The target is pyridoxal 5'-phosphate synthase from Pezizomycotina, an enzyme that makes the active form of vitamin B6.

Target sequence: MLRSIAPRSSTSTHYIVHLSRATRQALVPSIRMLHSASTPVPTNNSSKKIFAPTSNSEDPGHATQYTKGALDRSDLQSSPTDQFHAWFEEASKAGVYQPETVTLSTCSLPSGKVSARMVYMKELDSRGFVIYSNWDTSRKAADVASNPHAALTFWWRELERQVRVEGRVERLTSEESQVYYDTRIRGSRIGAWASQQSKVLQGREELEKRVEDVEKRFEGRDEIPVPEFWGGLRVVPEVVEFWQGRPSRLHDRFRYEWMETENGEGEWKIDRLSP

Starting minibinder, 94 residues: MRRFRRRDFFRRYFFRRMLRDFLREYGGNPDPFIEAFSENLEELLEADDEDFLDSFFDLLEESGFDDIAEDPEYLRELERFSRAFKRYIELFRR

The site has two main parts. Binder helix 1 lies against target F88, M121 and L124, a hydrophobic patch bordered by H85, E100 and K122. Binder helix 5 covers target V179 to T183 and reaches the charged R189, D222 and E223. All structures here are predicted, and every binding outcome is computed from them rather than measured.

Each candidate edits the reference, the best binder so far.

## Candidate 1

F14W+R16L+R17H+F22E changes helix 1. F14 touches target F88, E100, M121 and K122, R17 pairs with target E100, F22 touches target I185, and R16 has no steady partner. In our computational screen, the set is predicted to weaken binding greatly.

W14 hydrogen-bonds to the target backbone but leaves F88, H17 loses the salt bridge, and E22 only grazes I185. Lost hydrophobic packing and charge pairing probably both contribute.

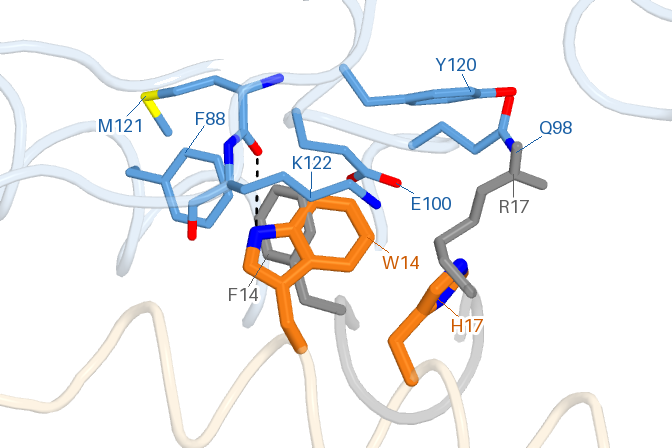
F14W and R17H, old side chains gray and new ones orange, with target F88, E100, M121 and K122 in blue. Dashes in these pictures mark polar contacts in a single prediction; the description keeps to bonds found in a majority of the models.

## Candidate 2

In M18V+D31E+L91Y+F92Q, the old M18 touches target Y180 and T183, L91 touches V179, and F92 touches E123; D31 has no partner. What these edits produce is tighter predicted binding, and this becomes the reference.

V18 keeps T183, Y91 keeps V179, and Q92 hydrogen-bonds to E123, which binder Y88 releases. An amide may suit that carboxylate, but no edit is isolated.

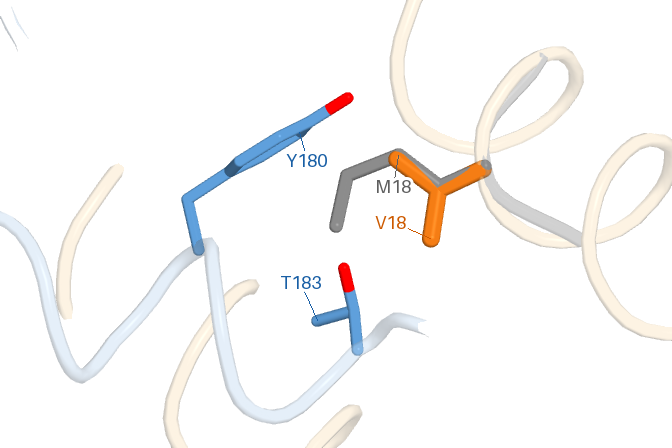
M18V by target Y180 and T183, with the old binder overlaid on the new pose.

## Candidate 3

R17Q+D54I+E62D replaces the arginine touching target Q98 and E100, plus two acids outside the interface. Assuming the binder acquires these edits, the complex is expected to be about as stable as before, so the reference stands.

Q17 hydrogen-bonds to E100, and I54 meets target L19. A neutral hydrogen bond may be able to replace the salt bridge.

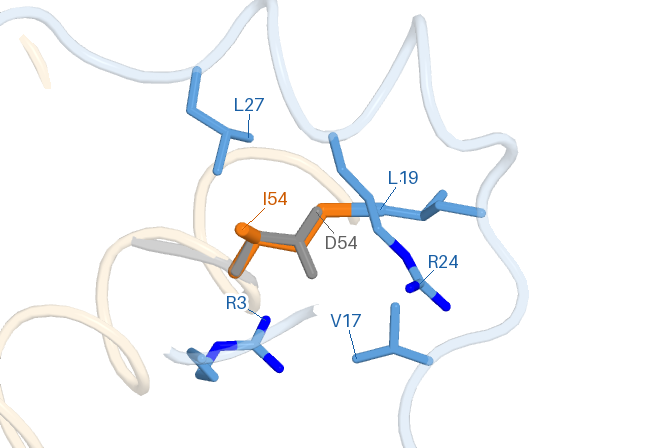
D54I near target V17, L19 and R24, with the old binder overlaid.

## Candidate 4

Of the residues replaced in E25N+D54M+A69F, only E25 touches the target, at I185. Our screen predicts essentially unchanged binding.

N25 keeps that contact, which apparently needs no charge. M54 reaches target Y15 without evident benefit.

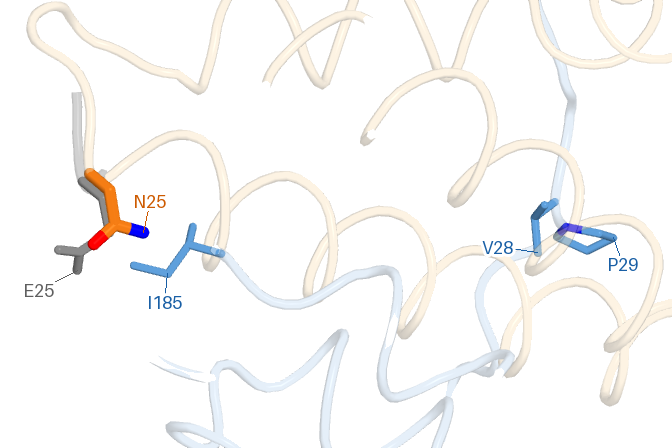
E25N with target V28, P29 and I185.

## Candidate 5

R6S+F52Y+Q92F alters R6, which rests on target H85 and A86, the noncontacting F52, and Q92, bonded to target E123. The predicted result is roughly unaltered binding.

S6 keeps H85 and hydrogen-bonds to target E89, while F92 touches E123 without bonding. This casts doubt on Q92 as the sole source of candidate 2's gain.

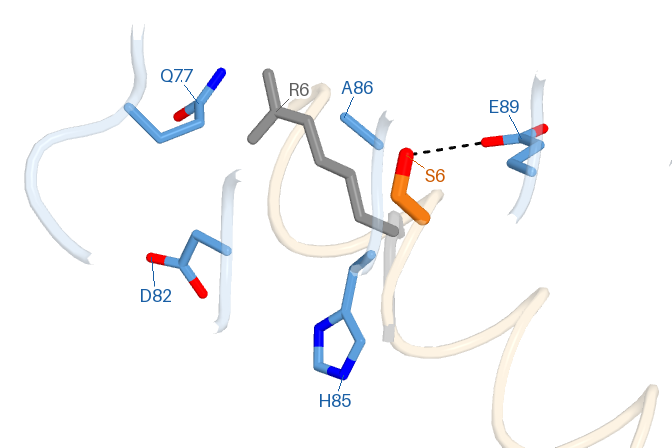
R6S with target H85, A86 and E89.

## Candidate 6

R80Y+F81Y+F85A changes helix 5. R80 hydrogen-bonds to the backbone of target D182 and R184 and lies against R189, D222 and E223. Binder F81 touches target T183, which F85 only brushes. With these edits, the complex is expected to be less stable.

Y80 bonds to D182 but loses the R184 backbone bond, Y81 keeps T183, and A85 touches nothing. Binder E77 also loses target R189. Disruption of this polar network is a likely cause.

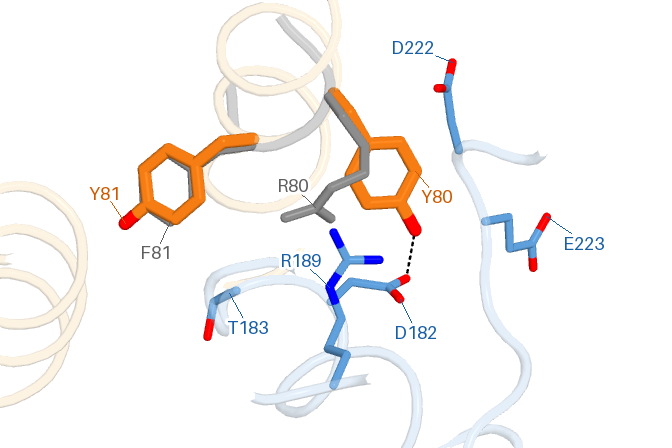
R80Y and F81Y by target D182, T183 and R189, with the old binder overlaid.

## Candidate 7

In F9W+E73D+A84K, the old F9 lies on target E89, S92 and K93, and A84 on D182; E73 has no partner. The screen predicts little change in binding.

W9 adds target F88, and K84 pairs with target D182 and E223. Binder R6 and F10 lose H85 and E123 respectively, perhaps offsetting those gains.

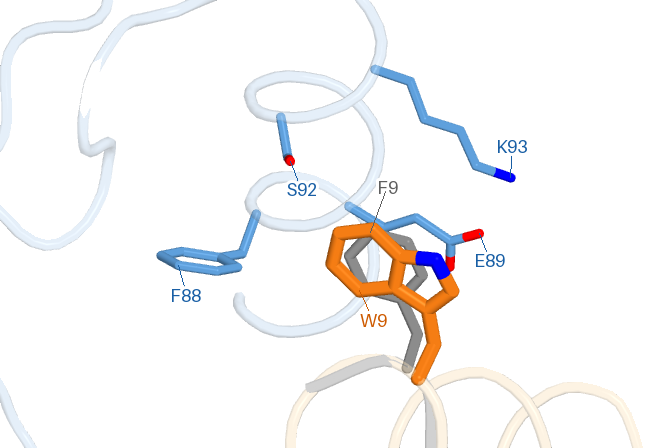
F9W by target F88, E89, S92 and K93, with the old binder overlaid.

## Candidate 8

F9W+V18M+E73S+R76S revisits F9 and E73, and replaces V18, on target T183, and R76, paired with target D222. What this produces in the model is much the same binding.

W9 again reaches F88, M18 regains target Y180, and S76 hydrogen-bonds to D222. Either valine or methionine seems acceptable at position 18.

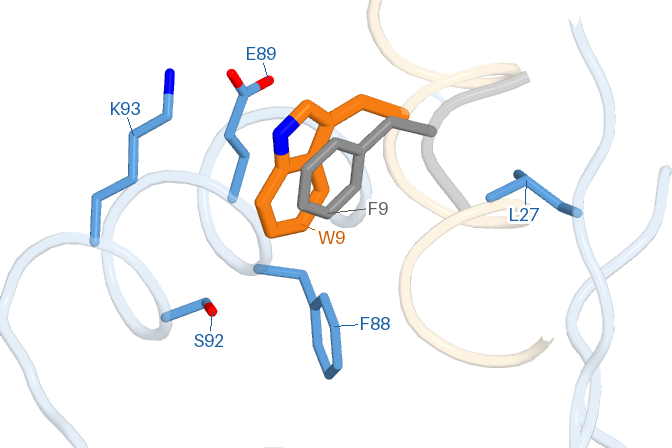
F9W with target F88, E89, S92 and K93.

## Candidate 9

P32A+F57L+A69L edits helices 2, 3 and 4 at residues with no steady target contact. Assuming the binder acquires them, the complex is predicted to be more stable. This becomes the reference.

The new side chains also stay off the target, but the pose shifts and binder F22 gains target R184. Contacts hardly explain the gain; removing a helical proline or repacking the binder might position its binding helices better.

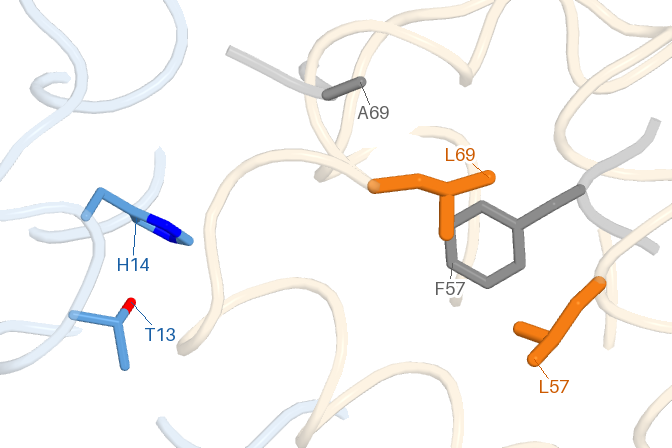
A69L and F57L with target T13 and H14.

## Candidate 10

R3Q+R6V+E77V+F81Y replaces R3 and E77, salt-bridged to target D82 and R189, along with R6, on H85 and A86, and F81, on T183. Our screen predicts much weaker binding.

The binder adopts a different pose without either salt bridge, although V6 and Y81 still touch the target. The charge pairs may help set its orientation.

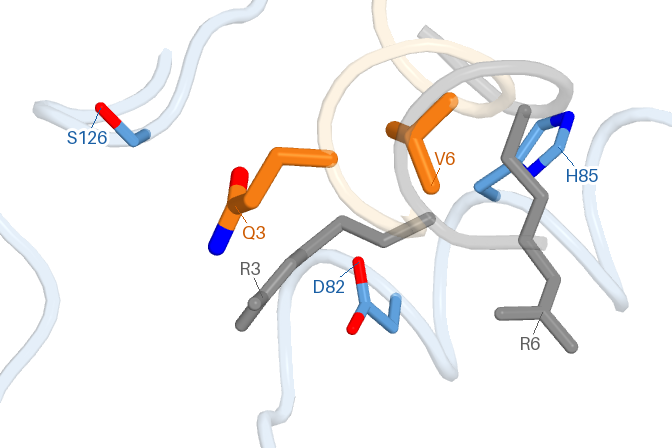
R6V and R3Q by target D82 and H85, with the old binder overlaid.

## Candidate 11

F14Y+F22L+R76P+R80A spans both binding helices. F14 sits on the target's F88 patch, F22 on R184 and I185, R76 on D222, and R80 on the D182 and R184 backbone. The predicted result is far weaker binding.

No reliable pose emerges, so new contacts cannot be read. Proline may distort helix 5, and alanine cannot supply arginine's hydrogen bonds.

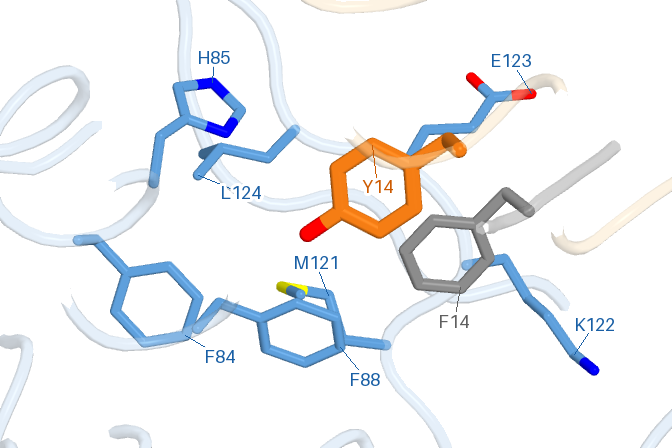
F14Y with target F88, M121 and K122.

## Candidate 12

In Y26F+D71M+F81S+A84R, the old Y26 grazes target I185, F81 touches T183, and A84 touches D182; D71 has no partner. With these edits, the complex is expected to be far less stable.

F26 and S81 lose contact, and R84 sits near the like-charged target R189. Since lysine at 84 is tolerated in candidate 7, lost F81 packing or arginine's particular placement seems likelier than charge alone.

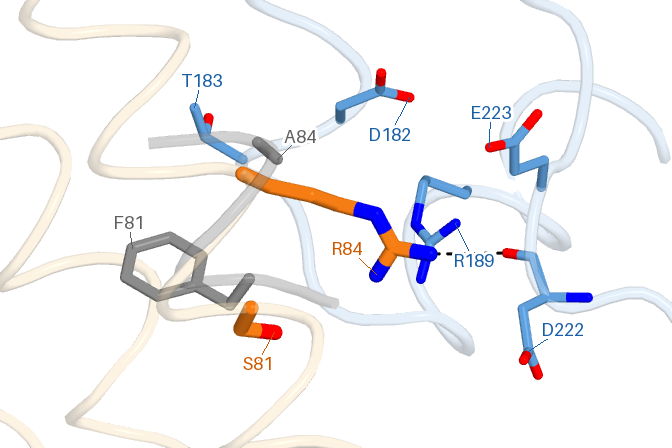
A84R and F81S with target D182, T183 and R189.

## Candidate 13

R17H+R80Q+R94V replaces arginines that engage target E100, the D182 and R184 backbone, and D125, respectively. In our screen, it is predicted to weaken binding sharply.

H17 still hydrogen-bonds to E100, Q80 keeps only target D222, and V94 touches nothing. Losing R80's backbone bonds is a plausible cause, though not isolated.

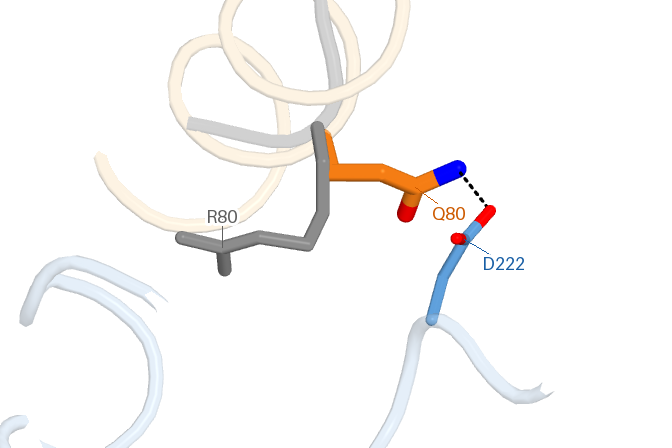
R80Q by target D222, with the old binder overlaid.

## Candidate 14

V18N+Y26F+Y74N alters V18, on target T183, Y26, at the edge of target I185, and the noncontacting Y74. What it produces is much weaker predicted binding.

N18 leaves T183 and only brushes target R184; F26 and N74 have no steady partners. Asparagine may suit position 18 poorly, or the loss of Y74 may loosen the binder's fold.

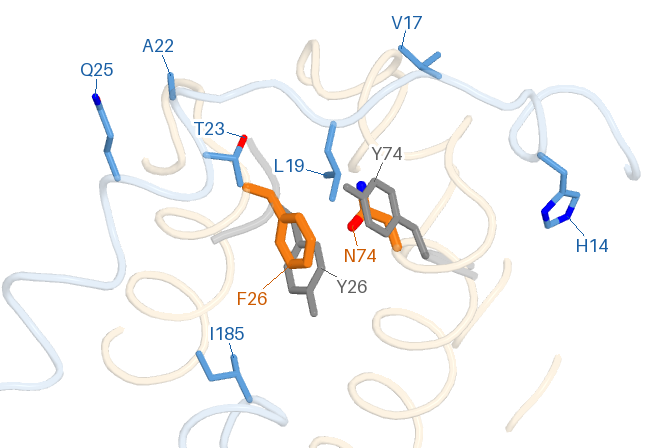
Y74N and Y26F with target V17, L19 and I185.

## Candidate 15

R6T+D21E+R94K changes R6, on target H85 and A86, and D21 and R94, paired with target R184 and D125. Given these edits, the modelled complex is about as stable as before.

T6 keeps both contacts, E21 adds a salt bridge to target K122, and K94 loses D125. Binder R3 also releases target D82, suggesting that these terminal pairs are dispensable or compensated.

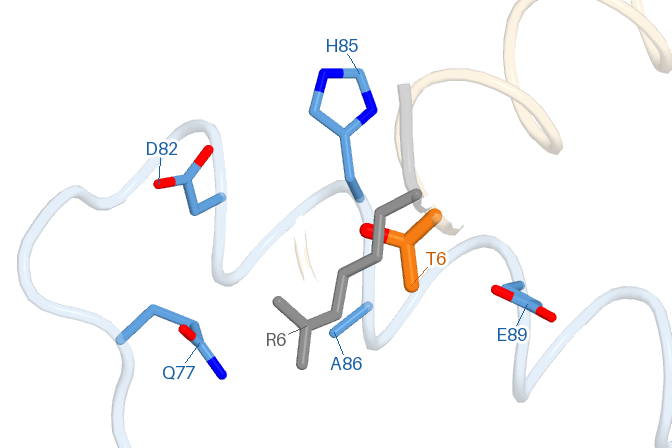
R6T with target D82, H85 and A86.

## Candidate 16

Y74F+E77D+R80A+R94G replaces the noncontacting Y74, the backbone-binding R80, and E77 and R94, paired with target R189 and D125. The screen predicts a large loss of binding.

None of the new residues holds the target, and binder R76 loses its salt bridge to target D222. The shorter side chains probably cannot reach this charged region.

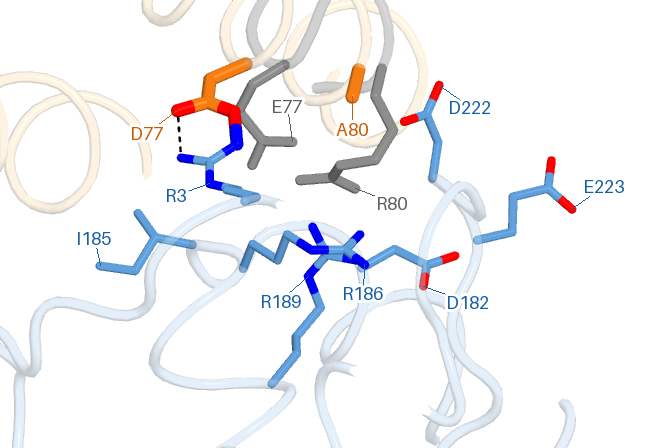
R80A and E77D with target D182, R189, D222 and E223.

## Candidate 17

In R7Y+R17Y+G28D, the old R7 pairs with target D82 and touches H85, R17 pairs with target E100, and G28 has no partner. The predicted result is weaker binding.

Y7 loses contact, D28 makes none, and Y17 merely rests against E100. Aromatic rings seem poor replacements for arginine beside these acids.

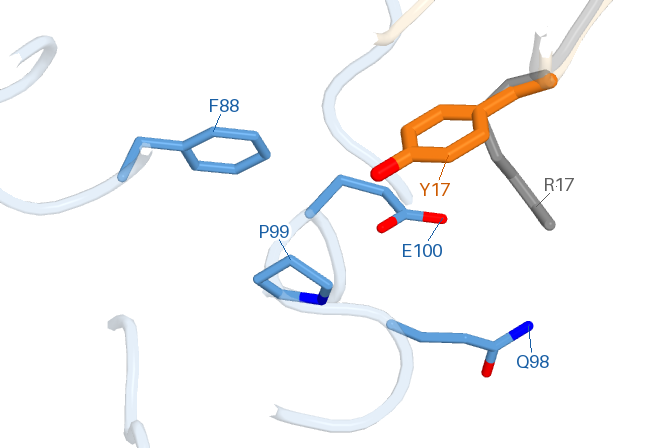
R17Y with target F88, Q98, P99 and E100.

## What the predictions favor

Candidate 9 is the best design, carrying M18V+D31E+L91Y+F92Q and P32A+F57L+A69L. It is predicted to bind far better than the start, with a confidently modelled interface.

Final sequence: MRRFRRRDFFRRYFFRRVLRDFLREYGGNPEAFIEAFSENLEELLEADDEDFLDSFLDLLEESGFDDILEDPEYLRELERFSRAFKRYIEYQRR

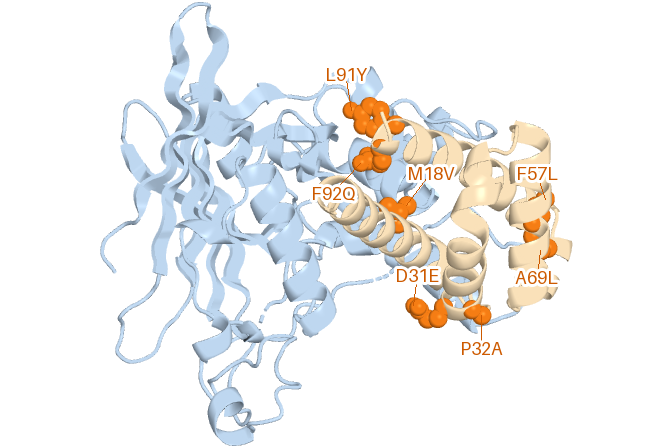
The final complex, target pale blue and binder pale orange, with side chains changed from the start as orange spheres.

Because edits come in groups, preferences at single positions are inferences. On binder helix 1, the predictions favor aromatics around target F88: F14, alongside F10 and Y13, which are never varied. Position 9 accepts phenylalanine or tryptophan. They favor arginine or glutamine at 17 facing target E100, arginine at 7 facing D82, valine or methionine at 18 against T183, and phenylalanine at 22 against I185.

On helix 5, R80 has the strongest support, since every candidate replacing it fares worse. The predictions also favor E77 opposite target R189 and F81 on target T183, with Y88 and Y91 covering target V179. Binder positions 6, 25 and 92 are more permissive, and edits away from the interface can help.

Extra peripheral contacts alone bring no clear predicted gain. The changes to avoid are replacing R80, shortening E77, putting rings at 17, and making the hydrophobic residues at 18, 22 or 81 polar.